# A minibinder against an HxlR-family transcriptional regulator

The starting design was a 75-residue minibinder with three helices, set against a largely helical site on an HxlR-family transcriptional regulator from Actinomycetes.

Target sequence: MRGQRSSYAGVACPIGRASSVVGDRWILLIMRNATLGMTRFDEFRSELGIADNILSNRLGRLVETGLLTKAAYRDESGRGRHEYRLTAAGVDLLPVLNALAAWGEAHTSPAEPAEPMRVLHSVCGHTLDARQFCENCGREAVRSEIAWLRPWHSPEPVLIADAVPEPAR

Starting binder sequence: MEFNPDNYPDYIEKFVKAYVDKMLENGFTEFTEENVLKTMEINKAEYGDDFDVDEESILELYDFIKYIFEKRIKQ

This is the structural model for those sequences.
């Protein structure tokens, strides 16, 4: 399902092409929540406060552009359901989300005072820079070692989700 | 080919169900292309730039929208 007509799809500039995929606030916020491990339509809806038609359109674009993939499952009642899981391309958005968070901390302000978001190296608790380098460990953190701390949401860091392939079928 | 809703992902079905809900909320009791396109304009008015689905995309879902609409009217 296609969103608004994009004049930047297929242009030479890669920032232009990227804007045709991620240049929508709901796309960015869905990818944030997917990075935190969210997979279900109802979870995205309740966390974002997004209308059903808008959410379904944005999830469709994420699947069509290859940032999420759907996986079927059955819930506890036996009803067929879908999860929306990060792909390899989806997980490669993480440095962009980290840079966006850093920019937001530096150049915007919350209405109520809040402790800043931190990107943590989970093995040592040290803050990672935008390139995901850990000064304490002297190396780049691997994805499985990256956590987000959002103090207004929880005092506990959350390990970011990894890309998982759909089961063969 | 005959319309088969099982060929569509869950997110398409949710979009179509919400679209039909909007049609019924606005008092459309008859399924026509005119009423489908009026509903597109109602969604644009309600959601602004967030509802950015174009006419071509809506019309690609026409048979699915019709299927759900007709099921809802029979209910």
């Amino acid at each position: 399902m296609r969103g608004q007509r994009s004049s930047y799809a297929g242009v030479a500039c890669p920032i232009g092409r990227a804007s045709s995929v991620v240049g929508d606030r709901w796309i960015l916020l869905i990818m944030r929540n997917a990075t935190l491990g969210m997979t279900r339509f109802d979870e995205f809806r309740s966390e974002l406060g997004i209308a059903d038609n808008i959410l379904s359109n944005r999830l469709g674009r994420l699947v069509e552009t290859g940032l999420l993939t759907k996986a079927a499952y059955r819930d506890e009642s036996g009803r067929g359901r879908h999860e929306y899981r990060l792909t390899a391309a989806g997980v490669d958005l993480l440095p962009v989300l980290n840079a966006l968070a850093a920019w937001g901390e530096a150049h915007t302000s919350p209405a109520e005072p809040a402790e800043p978001m931190r990107v943590l190296h989970s093995v040592c608790g040290h803050t990672l820079d935008a390139r995901q380098f850990c000064e304490n460990c002297g190396r780049e953190a691997v994805r499985s070692e990256i956590a987000w701390l959002r103090p207004w949401h929880s005092p506990e860091p959350v390990l970011i989700a990894d890309a998982v392939p759909e089961p063969a079928r | 080919m005959e319309f088969n809703p099982d060929n569509y992902p869950d997110y398409i079905e949710k979009f179509v169900k919400a679209y039909v809900d909007k049609m019924l909320e606005n008092g459309f009791t008859e399924f026509t292309e005119e009423n489908v396109l009026k509903t597109m304009e109602i969604n644009k008015a309600e959601y602004g730039d967030d509802f950015d689905v174009d006419e071509e995309s809506i019309l690609e879902l026409y048979d699915f929208i019709k299927y759900i609409f007709e099921k809802r009217i029979k209910q």

On binder helix 1, Asp10 met target His82, Tyr11 lay against target Gly60 and Val63, and Lys14 touched target Phe41. Binder Phe15, Ala18 and Tyr47 gathered around target Asn53. In the loop after helix 2, binder Phe51 covered target Ile54, while binder Asp50 and Asp52 formed salt bridges with target arginines.

All structures and binding changes here were computed predictions, not measurements. Every mutation was made in the binder, on the best design so far, called the current lead.

## 1. Asn7Asp and Lys14Tyr

The Asn7Asp and Lys14Tyr variant was predicted to perform better than the starting design and became the current lead. Loop position 7 had no lasting target contact in either form. Position 14 still touched target Phe41, an aromatic neighbor that may suit tyrosine better than lysine. Binder Asp10 also gained backbone hydrogen bonds with target His82. Neither mutation could be credited alone.

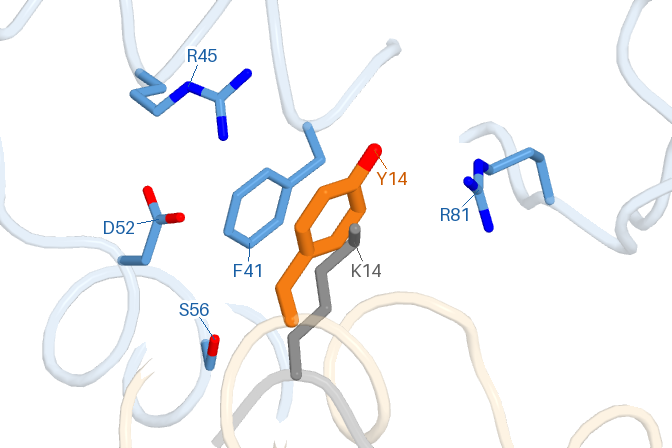
Lys14Tyr near target Phe41, Arg45 and Arg81, with the old side chain gray, the new one orange and target residues blue. These views use one predicted model apiece and draw its polar contacts as dashes; the text follows the consensus of the predictions, so the two can differ.

## 2. Asp10Arg and Phe51Leu

Asp10Arg with Phe51Leu left predicted affinity far lower, and the pair was dropped. The variant could not be placed reliably on the target. Binder Asp10 had nestled against target Arg81, His82 and Tyr84, where arginine would add bulk and possibly charge repulsion. Leucine might also cover target Ile54 less fully than phenylalanine.

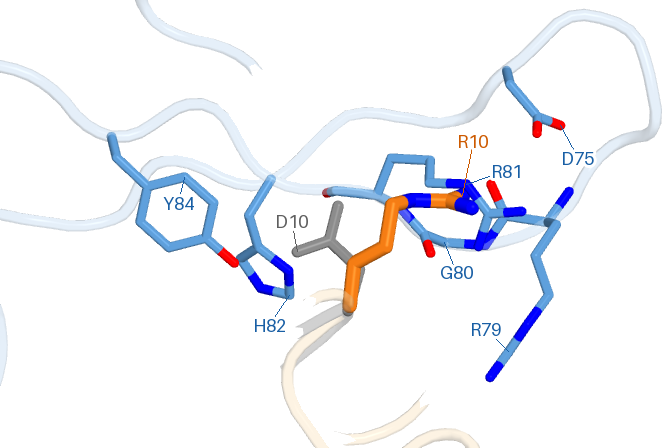
Asp10Arg laid onto the earlier design's pose, near target Arg81, His82 and Tyr84.

## 3. Pro5Tyr and Val53Tyr

In modelled binding, Pro5Tyr with Val53Tyr was an improvement, and both loop mutations were kept. Position 5 made no steady target contact, while position 53 stayed against target Asn57. Elsewhere, binder Tyr11 reached target Leu59, and a salt bridge with target Arg58 passed from binder Asp52 to Asp50. The gain may therefore have come from a resettling of the interface.

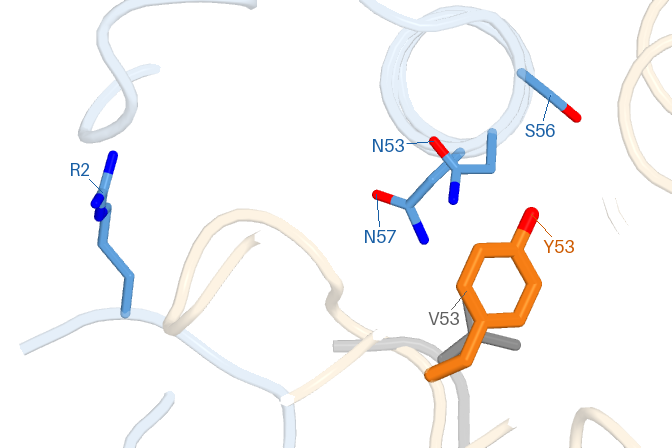
Val53Tyr near target Asn53, Ser56 and Asn57.

## 4. Asp6Pro and Tyr11Arg

The Asp6Pro and Tyr11Arg variant performed far worse than the current lead in prediction and was set aside. No dependable complex emerged. Proline removed the acid that had paired with target Arg74. Binder Tyr11 had sat among target Phe41, Ser56, Leu59, Gly60 and Tyr84, an uncharged patch probably better suited to a ring than to arginine.

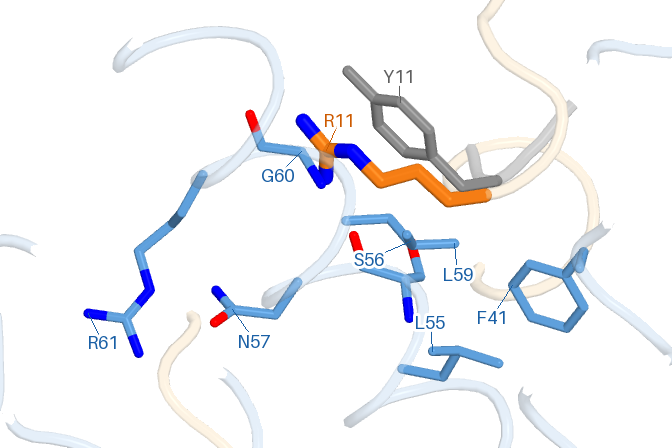
Tyr11Arg laid onto the earlier design's pose, near target Phe41, Ser56 and Leu59.

## 5. Asn43Tyr and Asp49Gln

Asn43Tyr with Asp49Gln left expected affinity about where it was, so the current lead stayed. On helix 2, tyrosine turned a glancing contact with target Asn53 into a fuller one, while loop position 49 only grazed target Arg58 either way. Binder Phe51 lost its contact with target Ile54, perhaps cancelling any gain.

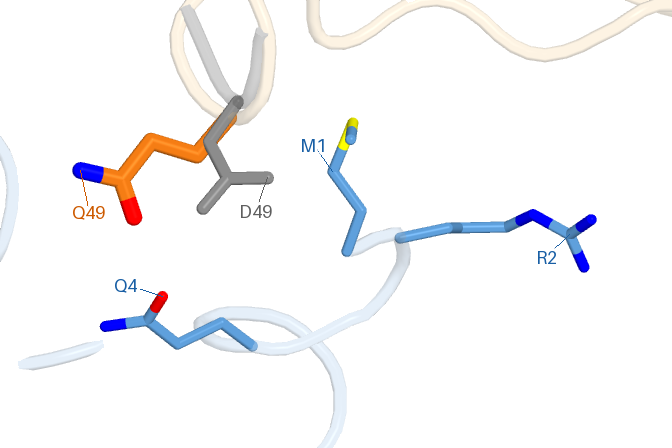
Asp49Gln near target Met1, Arg2 and Gln4.

## 6. Tyr19His

For predicted binding, Tyr19His was a step forward and was adopted. Neither residue at this helix 1 position held a target contact, so the effect was presumably indirect. New contacts appeared at the target's N-terminus: binder Phe15 touched target Met1, and binder Asp52 met target Gly3 and hydrogen-bonded to the backbone of target Gln4.

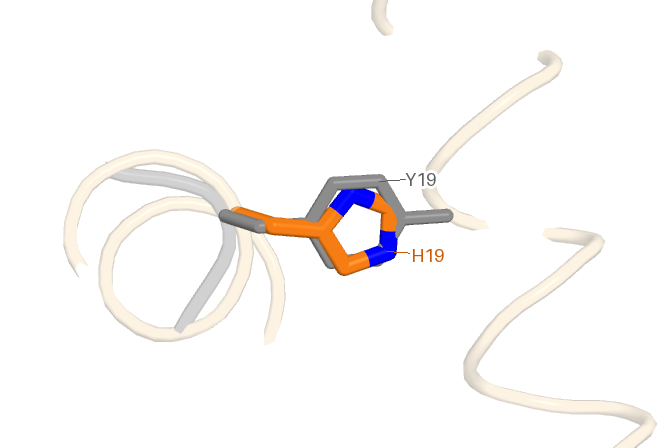
Tyr19His, with no target residue close enough to be drawn.

## 7. Pro9Asp and Tyr11Pro

The Pro9Asp and Tyr11Pro variant was computed to bind far worse than the current lead and was discarded. Its position on the target was uncertain. Binder Pro9, just before helix 1, had rested against target Lys70. Proline at position 11 removed a ring with broad target contacts and may also have altered the start of the helix.

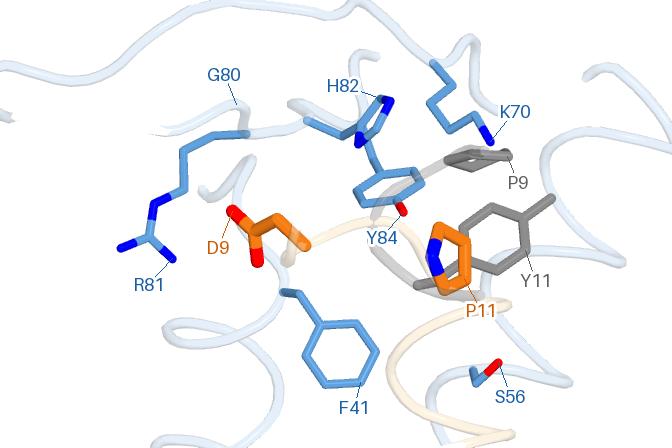
Tyr11Pro and Pro9Asp near target Phe41, Lys70 and Tyr84.

## 8. Pro9Gln and Asp10Glu

Pro9Gln with Asp10Glu sharply lowered modelled affinity, and neither was kept. No clear binding arrangement was found. Binder Asp10 had hydrogen-bonded with target His82 and Tyr84, and glutamate, despite its matching charge, may be too long for that geometry. Losing the rigid proline beside target Lys70 could equally explain the result.

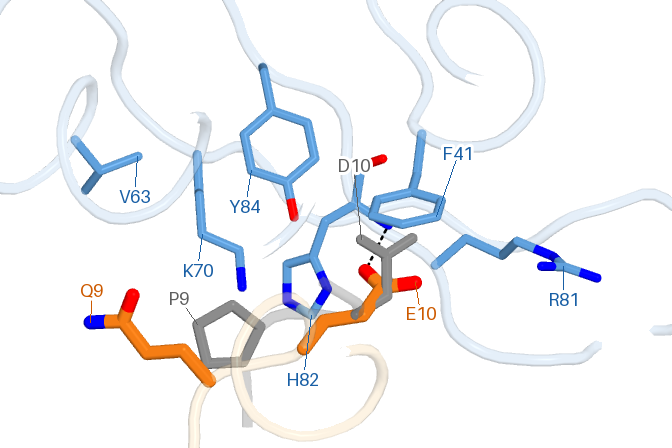
Asp10Glu and Pro9Gln near target Lys70, His82 and Tyr84.

## 9. Pro9Tyr and Tyr47Met

In computed binding, Pro9Tyr with Tyr47Met was a large step backward and was rejected. The complex was too uncertain to show new contacts. Binder Tyr47 on helix 2 had spanned target Ala51, Asn53 and Ile54, a surface that flexible methionine may cover poorly. Again, the loss of binder Pro9 could have been enough by itself.

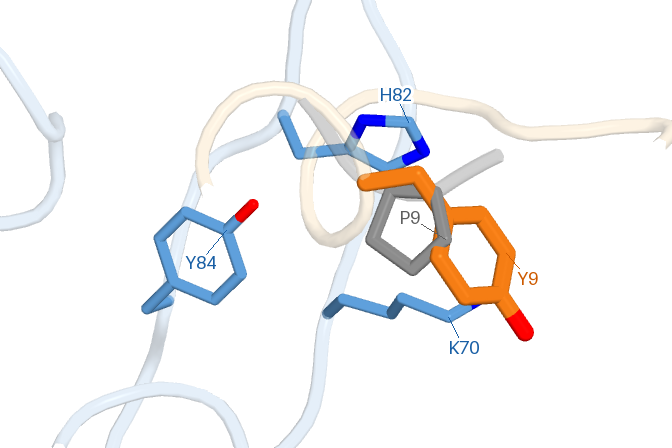
Pro9Tyr laid onto the earlier design's pose, near target Lys70, His82 and Tyr84.

## 10. Asp52Glu and Tyr53Val

The Asp52Glu and Tyr53Val variant was predicted to outperform the current lead and replaced it. Binder Glu52 gave up target Gly3 and Gln4 but formed salt bridges with both target Arg58 and Arg61, where aspartate had paired only with the latter. Its longer reach may have outweighed a close approach to the like charge of target Asp24.

Restoring valine at position 53 kept the contact with target Asn57 and lost those with target Met1 and Asn53. Binder Tyr5 also reached target Arg79. The tyrosine at 53 was thus dispensable here, although the two mutations' contributions could not be separated.

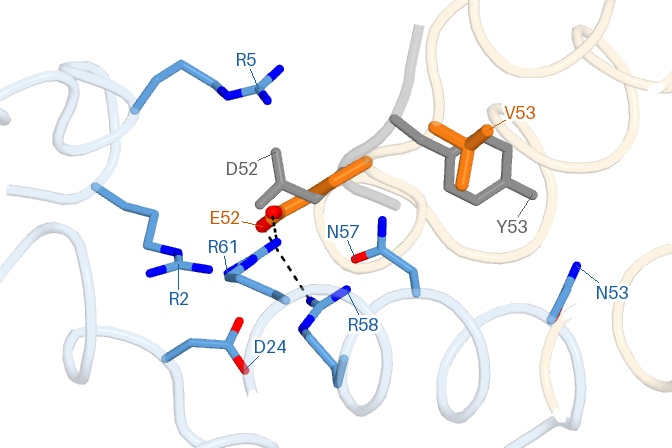
Asp52Glu and Tyr53Val near target Asp24, Asn57, Arg58 and Arg61.

## 11. Tyr11Pro and Asn43Trp

Tyr11Pro with Asn43Trp left expected affinity much lower, and the current lead stood. The variant found no convincing seat on the target. Binder Asn43 had only brushed target Asn53 and had earlier accepted tyrosine, so removing binder Tyr11 from its patch seemed the likelier cause, though tryptophan's bulk could have contributed.

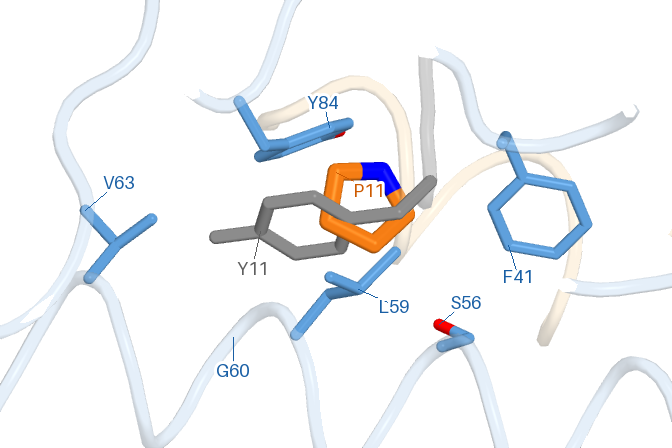
Tyr11Pro near target Phe41, Leu59 and Tyr84.

## 12. Tyr14Ile and Asp50Phe

For modelled binding, Tyr14Ile with Asp50Phe was a major setback and was not retained. The new contacts could not be assigned reliably. Binder Asp50 had formed a salt bridge with target Arg25 and a hydrogen bond with target Trp26, neither of which a phenylalanine side chain can supply. Isoleucine also removed the aromatic partner of target Phe41.

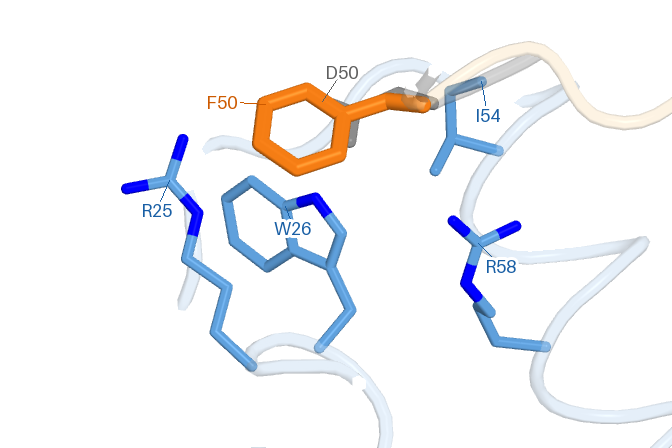
Asp50Phe near target Arg25, Trp26, Ile54 and Arg58.

## 13. Glu13Thr and Phe51His

The Glu13Thr and Phe51His variant fared far worse than the current lead in prediction and was dropped. How it would sit remained unresolved. Binder Glu13 on helix 1 had paired with target Arg79 and Arg81, salt bridges that neutral threonine cannot form. Histidine, more polar than phenylalanine, may also have suited target Ile54 less well.

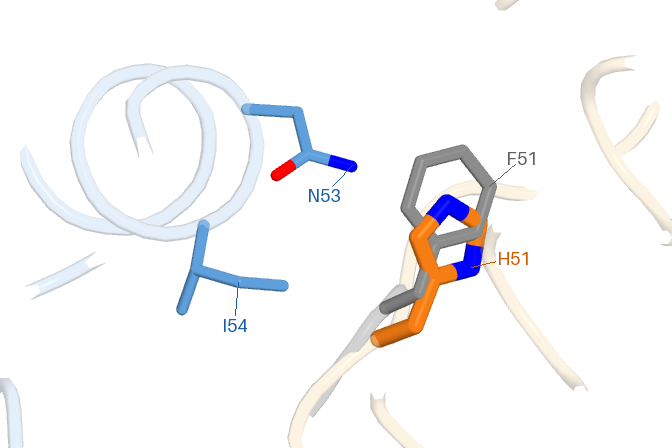
Phe51His near target Asn53 and Ile54.

## 14. Met40Arg and Lys71Glu

Met40Arg with Lys71Glu raised predicted affinity, and both were carried forward. Neither position 40 on helix 2 nor position 71 on helix 3 consistently touched the target, before or after. The contacts did not explain this gain.

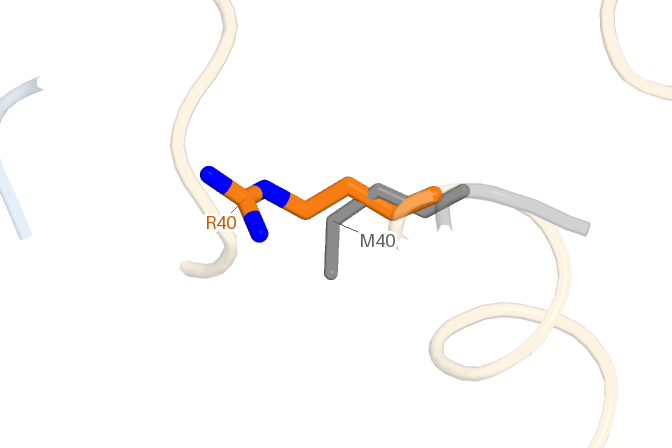
Met40Arg, with no target residue near enough to be drawn.

## 15. Pro9Trp

In computed binding, Pro9Trp was a large loss relative to the current lead and was rejected. It gave no trustworthy bound structure. Made alone, this mutation isolated position 9: proline may shape the entry to helix 1 while touching target Lys70, or tryptophan may simply be too large there.

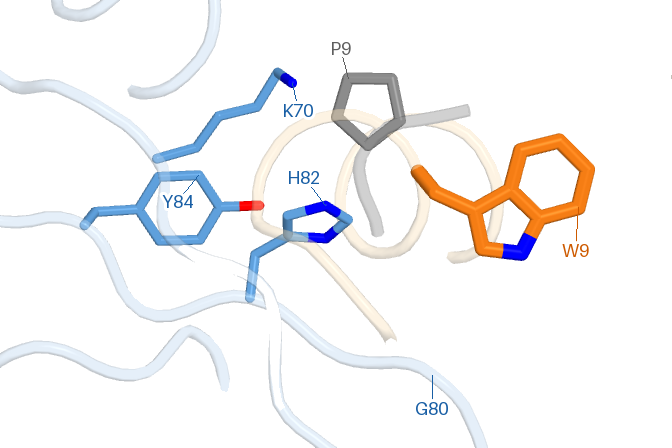
Pro9Trp laid onto the earlier design's pose, near target Lys70, His82 and Tyr84.

## The final design

The best design overall was variant 14, predicted to bind far better than the start, with a confidently modelled interface. It carried Pro5Tyr, Asn7Asp, Lys14Tyr, Tyr19His, Met40Arg, Asp52Glu and Lys71Glu.

Final binder sequence: MEFNYDDYPDYIEYFVKAHVDKMLENGFTEFTEENVLKTREINKAEYGDDFEVDEESILELYDFIKYIFEERIKQ

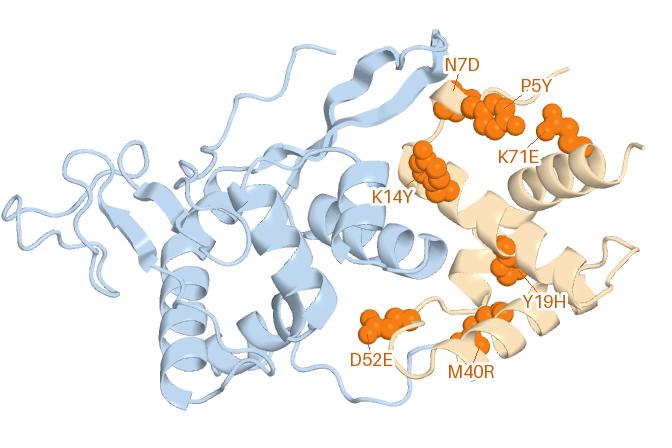
The whole final complex, with the target pale blue, the binder pale orange and side chains that differ from the start as orange spheres.

## What this target wants from a binder

The predictions favored two gripping regions. Around the start of binder helix 1, they favored proline at 9 beside target Lys70, a short acid at 10 by target His82 and Tyr84, aromatic rings at 11 and 14 around target Phe41, and an acid at 13 facing target Arg81.

On binder helix 2 and the following loop, they favored aromatics at 47 and 51 over target Ile54, aspartate at 50 for target Arg25 and Trp26, and glutamate at 52 for target Arg58 and Arg61. Valine sufficed at 53. Positions outside the interface also mattered, as Tyr19His showed.

The predictions argued against replacing binder Pro9, putting arginine or proline at 11, removing the interface acids, or trading its large aromatic rings for smaller side chains. Only Pro9Trp was isolated among those losses, so the other warnings rest on paired mutations.